Client: Which surface of the target does this nanobody cover?

Consultant: The target is a LysR family transcriptional regulator from Streptomyces. The nanobody covers a patch near its N-terminal end, made of helices, neighbouring strands and their connecting loops.

Client: Here are the sequences, each numbered sequentially, with no antibody numbering scheme.

Target: MLDVRRLNMLRTVAARGSITAAAHSLDLTAGAVSQQLAALRNDVGVDLLRPDGRTVTLTEAGRVLVEHADRILAAVREAESAVAAVKGSVGTATTLAALPSTVSRIVAPALTALGAQHPLLTVTCLVTDRAQLRELALGTVDVVLGQRYQHLPEATPQGVEISPLVD

Starting nanobody: QVQLQESGGGLVQPGGSLRLSCAASGRTFSLNARSWFRQAPGKEREFVAVADLFLGLAFYADSVQGRFTVSRDDAKNTVYLQMNSLKPEDTAVYYCAIGDFDDDNEDDYYWGQGTQVTVSS

Co-folded model of the target and the binder:
């Protein structure tokens, strides 16, 4: 049976472009990530990574598995959220990524209103304009407050819902 | 705490073969890569090869591709560089190093002392 943690490691390597960067993102050693990815390869019976200079890239099988891993991990998150909703919780901690330009006018008033209505909810705001949709797809942030440009977003990653807010 | 010792260097004729060994001691299991570098007299140290121990992936410098192969013996905690079809241009001190497979910062590596390879008639 496919291991969800190993699937997440594979897609993190694909997203970060290296084993070392993925290990840093996951707070693991590069040796630990490599060992788990070797175990995943053995579970599926085909190579998932190949060398690309002094780093790695996905094989065709690896690309296929990452596409499925995105759906599997989205389903896991959905199940966890549904269980939390049964407990009467909105979620005790949420990480929001937002552009610097939105903080005083949108984020701060929204957090004030939210805190008044849901005092047990904790929201952490990361102020950044880098790779926000990628971080959302990886699960390192929960919500992105973004701005639409003609180049962003080009494609909606699996497990991500986009809703217009303001112009 | 990581100690590396290279061996297997020597004098060989062009077209010949040598097998270098790199024995490691200390805790190395958190580090996924084993590398070989070389330095010819009067030149900068240059990359030769790197292998990921767990995935079995390897990358070689263009100048050695197809002639050099990295392998290992886990029971001895030893990595090998098999060098075939040797050329006078391969003459150098060869170093092994341990670090992360795709880490470009060589200051993060653990380095051996080197072993001399001389390819000459």
């Amino acid at each position: 049976m496919l291991d969800v943690r190993r699937l997440n490691m594979l897609r993190t390597v694909a997203a970060r472009g290296s084993i070392t960067a993925a290990a840093h993102s996951l707070d693991l050693t590069a040796g630990a990530v490599s060992q788990q990815l070797a175990a995943l390869r053995n579970d599926v019976g085909v190579d998932l990574l190949r060398p690309d200079g002094r780093t790695v890239t996905l094989t065709e099988a690896g690309r296929v598995l990452v596409e499925h891993a995105d759906r599997i991990l989205a389903a896991v998150r959905e199940a966890e959220s549904a269980v939390a909703a049964v407990k009467g919780s909105v979620g005790t901690a949420t990480t929001l990524a937002a552009l610097p330009s939105t903080v005083s006018r949108i984020v701060a008033p929204a957090l004030t209103a939210l805190g008044a209505q849901h005092p047990l909810l904790t929201v952490t705001c990361l102020v950044t304009d880098r790779a926000q949709l990628r971080e959302l797809a990886l699960g390192t942030v929960d919500v992105v407050l973004g701005q639409r440009y003609q180049h962003l977003p080009e494609a909606t990653p699996q497990g991500v819902e986009i809703s217009p807010l303001v112009d | 705490q990581v100690q590396l010792q290279e061996s297997g260097g020597g004098l060989v004729q062009p077209g010949g073969s040598l097998r270098l060994s790199c024995a490691a001691s200390g805790r190395t299991f958190s580090l996924n890569a084993r590398s070989w570098f070389r330095q010819a007299p009067g030149k900068e140290r240059e990359f030769v090869a790197v292998a990921d121990l767990f995935l079995g992936l390897a990358f070689y410098a263009d100048s050695v591709q197809g002639r050099f192969t990295v392998s290992r013996d886990d029971a001895k905690n030893t990595v090998y560089l098999q060098m075939n079809s040797l050329k006078p241009e391969d003459t150098a001190v060869y170093y092994c190093a341990i670090g992360d497979f795709d880490d470009d910062n060589e200051d993060d590596y653990y380095w051996g002392q080197g072993t001399q390879v001389t390819v000459s008639s």

Consultant: All the structures and effects on binding that follow are computed predictions, not measurements.

Client: Binder D52, in CDR2, hydrogen-bonds to S34 on a target helix. What does D52Q do?

Consultant: It is predicted to weaken binding greatly. The variant has no reliable placement on the target, so its contacts are unknown. Aspartate's short reach or its charge may be what suits the serine hydroxyl. The starting design remains the running best.

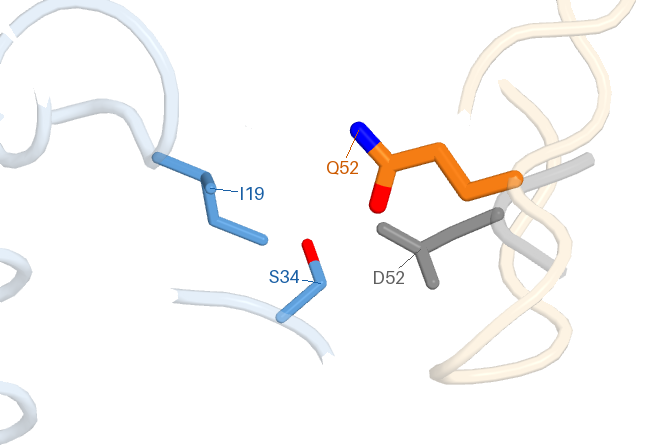
Binder D52Q near target I19 and S34, with the old side chain gray, the new one orange and target residues blue. Only one of the repeated predictions is pictured each time, with dashes for its possible hydrogen bonds; only those that persist from model to model count as bonds in the text.

Client: In CDR3, binder F101 rests against target R54 and T55. How about F101L?

Consultant: The modelled interaction gets much weaker, and no convincing bound arrangement emerges. Leucine is still hydrophobic, so the position probably needs more than that, perhaps a flat ring to lie against the arginine. F101 stays.

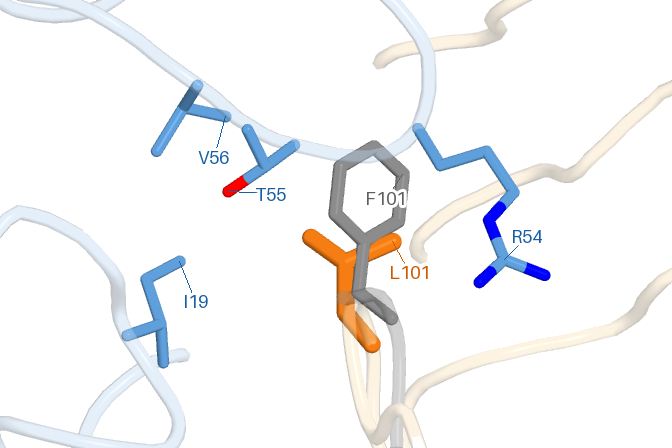
Binder F101L with target I19, R54, T55 and V56.

Client: Binder F29, in CDR1, only grazes target G31 and Q35. What happens with F29S?

Consultant: This mutation is predicted to improve binding, and the variant becomes the running best. The backbone at position 29 now hydrogen-bonds to target Q35. Replacing a poorly packed, nonpolar ring may help the loop settle against this polar helix.

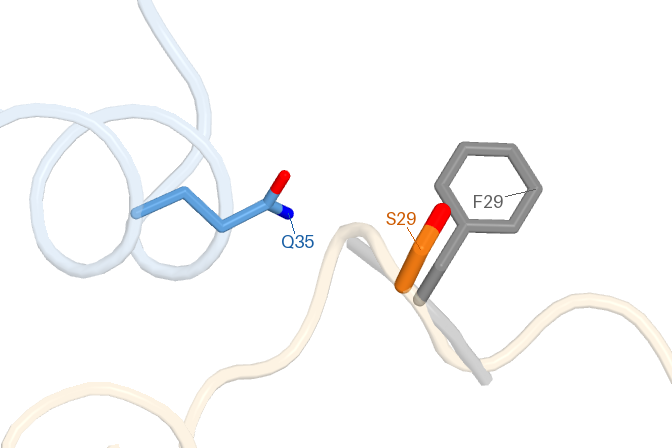
Binder F29S beside target Q35.

Client: Binder D100, in CDR3, sits against target T20 and A30. And D100N?

Consultant: The modelled interaction gets stronger, so D100N joins F29S in the running best. N100 touches only target A30, but other contacts appear: binder V50 with target R54, binder L57 with target V56, and binder D102 with target T20. Removing a charge from this acidic loop may let the binder reseat itself.

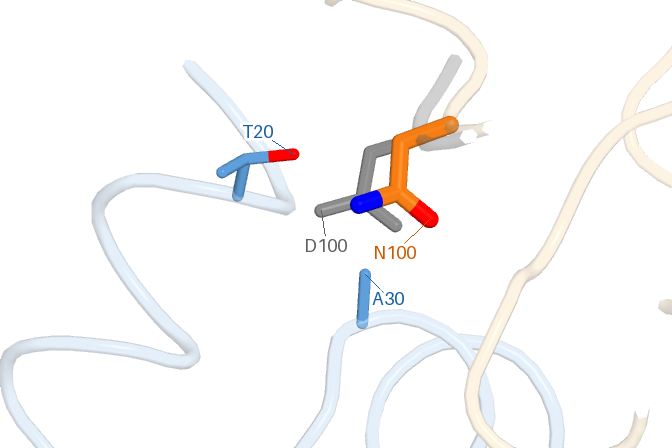
Binder D100N with target T20 and A30.

Client: Binder L57, in CDR2, lies on the target's strands at L49, R50 and V56. What of L57W?

Consultant: Predicted binding is about the same, so the running best keeps leucine. Tryptophan additionally reaches target I19 and P51, but binder F47, F101 and D102 lose their packing against target R54, T55 and S18, respectively. The gains and losses may cancel.

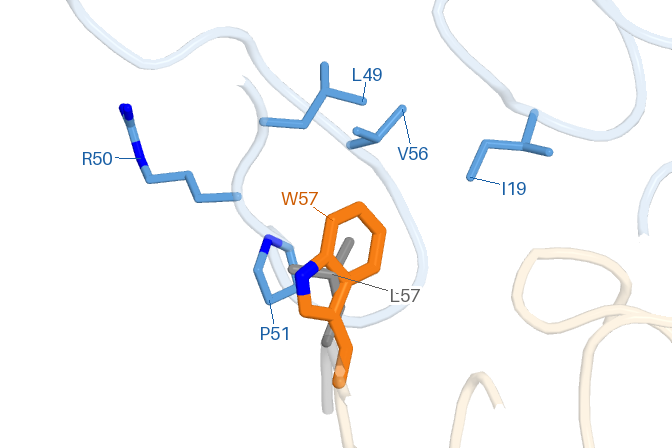
Binder L57W among target I19, L49, R50, P51 and V56.

Client: Binder F101 touches target R54 and T55, and now also makes a backbone hydrogen bond to that arginine. How does F101W fare?

Consultant: It is predicted to impair binding and is dropped. Tryptophan adds contacts with target P51 and V56 and hydrogen-bonds to the backbone of target R54 and T55. However, binder V50 and D103 lose their hold on target R54, and binder L57 leaves target V56. The larger ring seems to displace its neighbours.

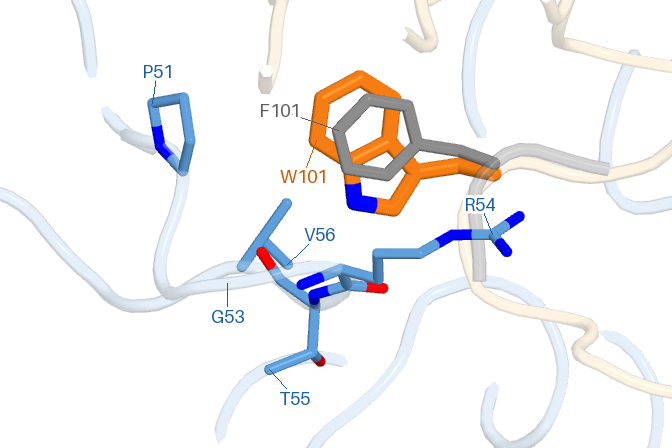
Binder F101W with target P51, G53, R54, T55 and V56.

Client: One variant combines S30M, N100V and F101Q. Binder S30 touches target T29 and shares a backbone hydrogen bond with target G31, while binder N100 meets target A30 and binder F101 meets target R54 and T55. What is the result?

Consultant: Together they are predicted to be very harmful, and none is kept. The complex is too uncertain to read contacts from. Losing the aromatic ring is a plausible cause, given F101L, but either of the other mutations could contribute.

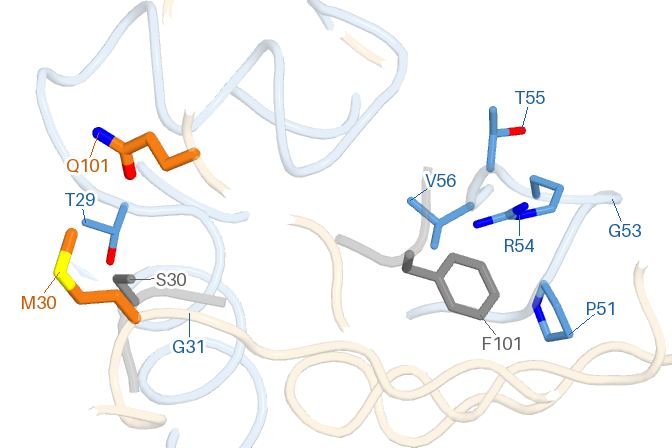
Binder F101Q and S30M, laid onto the earlier design's pose, near target T29, G31, R54 and T55.

Client: Back at binder L57, against target L49, R50 and V56, what does L57R do?

Consultant: Predicted binding weakens sharply, with no dependable placement of the nanobody, so leucine stays. A positive charge probably sits badly among these hydrophobic side chains and beside target R50, whereas leucine and tryptophan both offer a nonpolar surface.

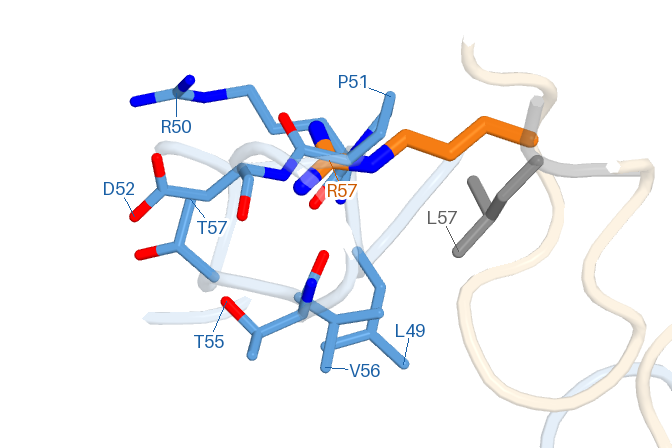
Binder L57R, laid onto the earlier design's pose, near target L49, R50, P51 and V56.

Client: Binder F54, in CDR2, covers target G31, S34 and Q35. What about F54N?

Consultant: It is predicted to be harmless but brings no gain, and the running best keeps F54. Asparagine still touches target S34 and Q35, hydrogen-bonds to that serine, and bonds through its backbone to target R41. Binder N32 meanwhile loses its bond to target S34, so this looks like an even trade.

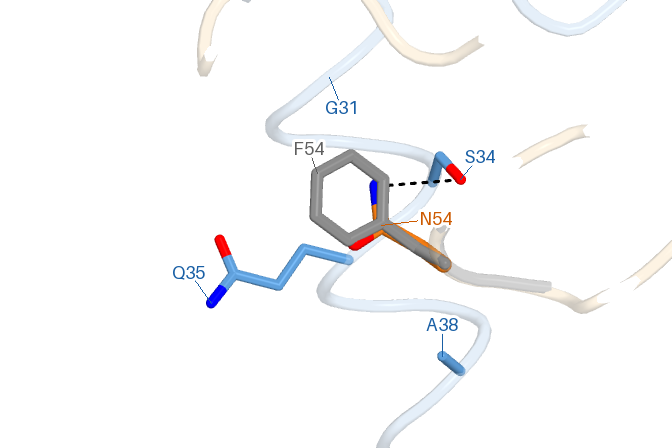
Binder F54N with target G31, S34, Q35 and A38.

Client: Suppose L31W, L57W and D104L come together. Binder L31 brushes target G31, binder L57 lies on target L49, R50 and V56, and binder D104 hardly reaches target R54.

Consultant: The combination is predicted to strengthen binding, and all three enter the running best. W31 remains at the fringe, W57 again adds target I19 and P51, and L104 packs against target R54. Binder F101 shifts its packing from target T55 to P51, and binder D102 from target T20 to I19. Leucine may suit the arginine's hydrocarbon stem, but no single mutation can take the credit, and L57W alone makes little difference.

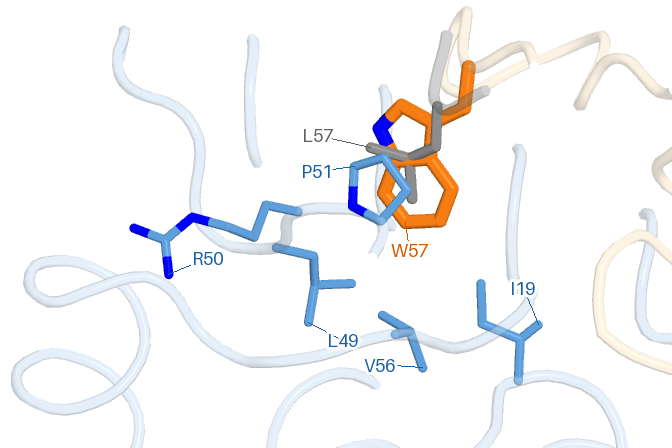
Binder L57W, within the triple variant, among target I19, L49, R50, P51 and V56.

Client: Binder N100 still touches target A30. What does reversing the earlier mutation with N100D do?

Consultant: The modelled interaction hardly changes, and N100 stays. Aspartate also touches target A30, while binder D102 loses its packing against target I19. Asparagine's earlier advantage apparently depends on the surrounding sequence.

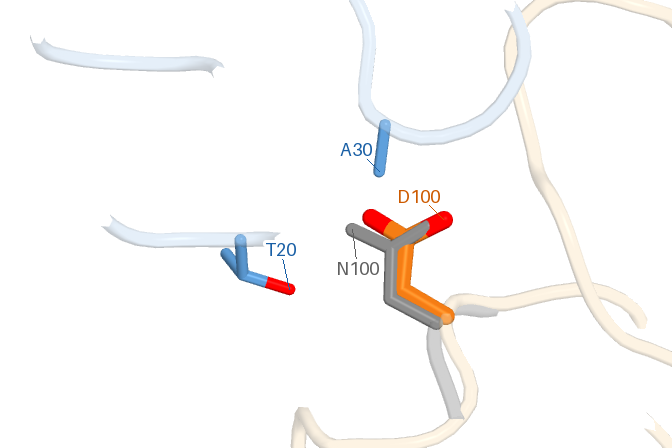
Binder N100D with target T20 and A30.

Client: In the running best, binder S29 only skims target T29, G31, A32 and Q35. How does S29Y do?

Consultant: It leaves predicted binding about level and is not adopted. Tyrosine skims the same residues. Since a large ring is tolerated here, small size alone is unlikely to explain the gain from F29S.

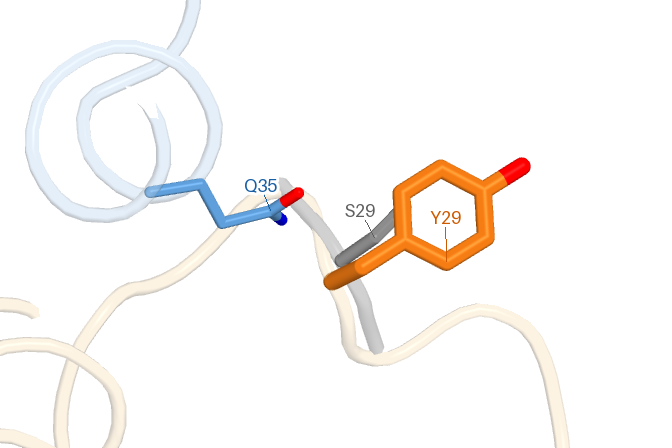
Binder S29Y beside target Q35.

Client: And S29D, replacing that same lightly touching serine?

Consultant: This is predicted to be neutral, so serine remains. Aspartate grazes target T29, G31 and A32 but no longer Q35. The side chain probably lies too far out for its charge to matter.

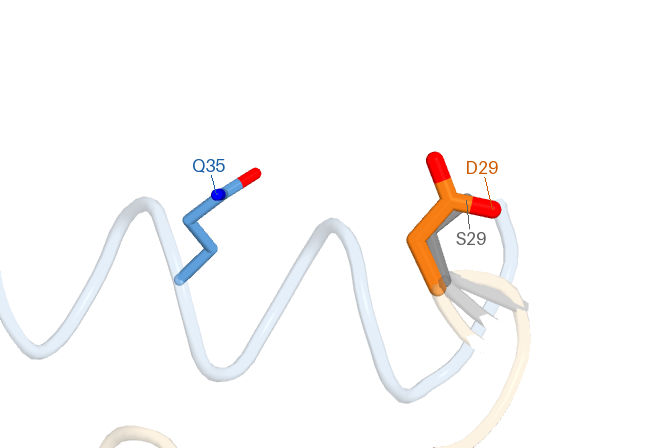
Binder S29D beside target Q35.

Client: Consider W31D, W57L and Y109F together. Binder W31 brushes target G31, binder W57 spans target I19, L49, R50, P51 and V56, and binder Y109 hydrogen-bonds to target R54.

Consultant: The modelled interaction gets weaker, and the running best stands. D31 stays peripheral, L57 holds only target R50 and V56, and F109, lacking the hydroxyl, loses the hydrogen bond. Binder F101 leaves target P51 and, along with binder D102, packs against target T55. Reduced strand coverage and the missing bond are both plausible causes, but the mutations cannot be separated.

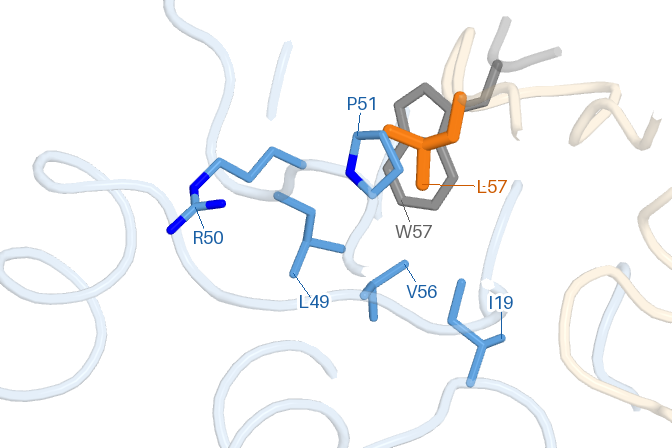
Binder W57L among target I19, L49, R50, P51 and V56.

Client: What about N32I, F54I and F59Y? Binder N32 touches target A30 and S34 and hydrogen-bonds to the serine. Binder F54 covers target G31, S34 and Q35, and binder F59 rests on target G53 and R54.

Consultant: This variant is predicted to impair binding severely and is set aside. I54 and Y59 keep their predecessors' partners, but I32 touches only target A30. Target S34 loses its hydrogen bonds to both binder positions 32 and 52, binder S30 loses its bond to target G31, and binder V50 leaves target R54. Disruption of the helix's polar contacts is a likely reason, though no one mutation is isolated.

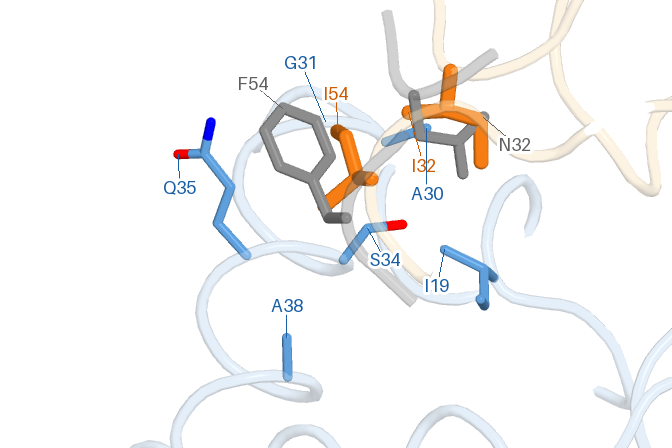
Binder F54I and N32I with target A30, G31, S34 and Q35.

Client: Which design is best overall?

Consultant: The one carrying F29S, L31W, L57W, D100N and D104L. It is predicted to bind much more strongly than the start, and its interface is modelled with confidence.

Final nanobody: QVQLQESGGGLVQPGGSLRLSCAASGRTSSWNARSWFRQAPGKEREFVAVADLFLGWAFYADSVQGRFTVSRDDAKNTVYLQMNSLKPEDTAVYYCAIGNFDDLNEDDYYWGQGTQVTVSS

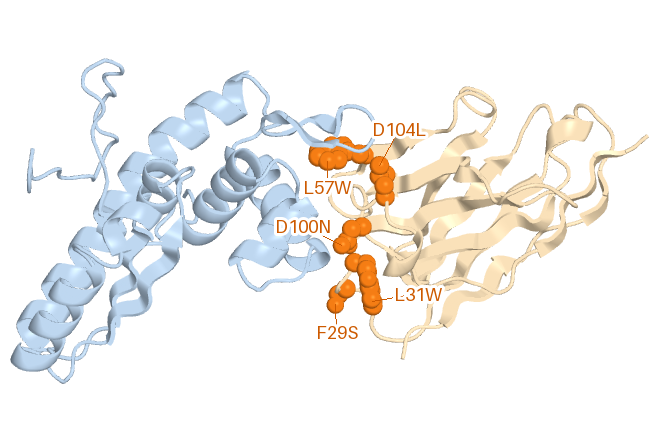
The whole final complex, with the target pale blue, the binder pale orange and side chains that differ from the start as orange spheres.

Client: So what does this target want from a binder?

Consultant: Along the helices, the predictions favor short polar partners for target S34, supplied by binder N32 and D52. Around them, binder S30 bonds to the backbone of target G31, binder L55 packs against target L37 and A38, and binder D102 bonds to target I19 and T20, though none of these three is varied alone.

Over the strands, they favor a hydrophobic residue at binder position 57, with tryptophan in the best combination. Target R54, in the adjoining loop, is surrounded by binder V50, F59, F101 and L104, with hydrogen bonds from binder Y109 and the backbones of F101 and D103. Phenylalanine is preferred at 101 over both leucine and tryptophan.

There is more freedom at binder position 29, which accepts serine, tyrosine or aspartate, at 54, which accepts phenylalanine or asparagine, and at 100, where the final design accepts asparagine or aspartate. The predictions argue against glutamine at 52, arginine at 57, stripping target S34 of its hydrogen bonds, and adding bulk that gains contacts at its neighbours' expense.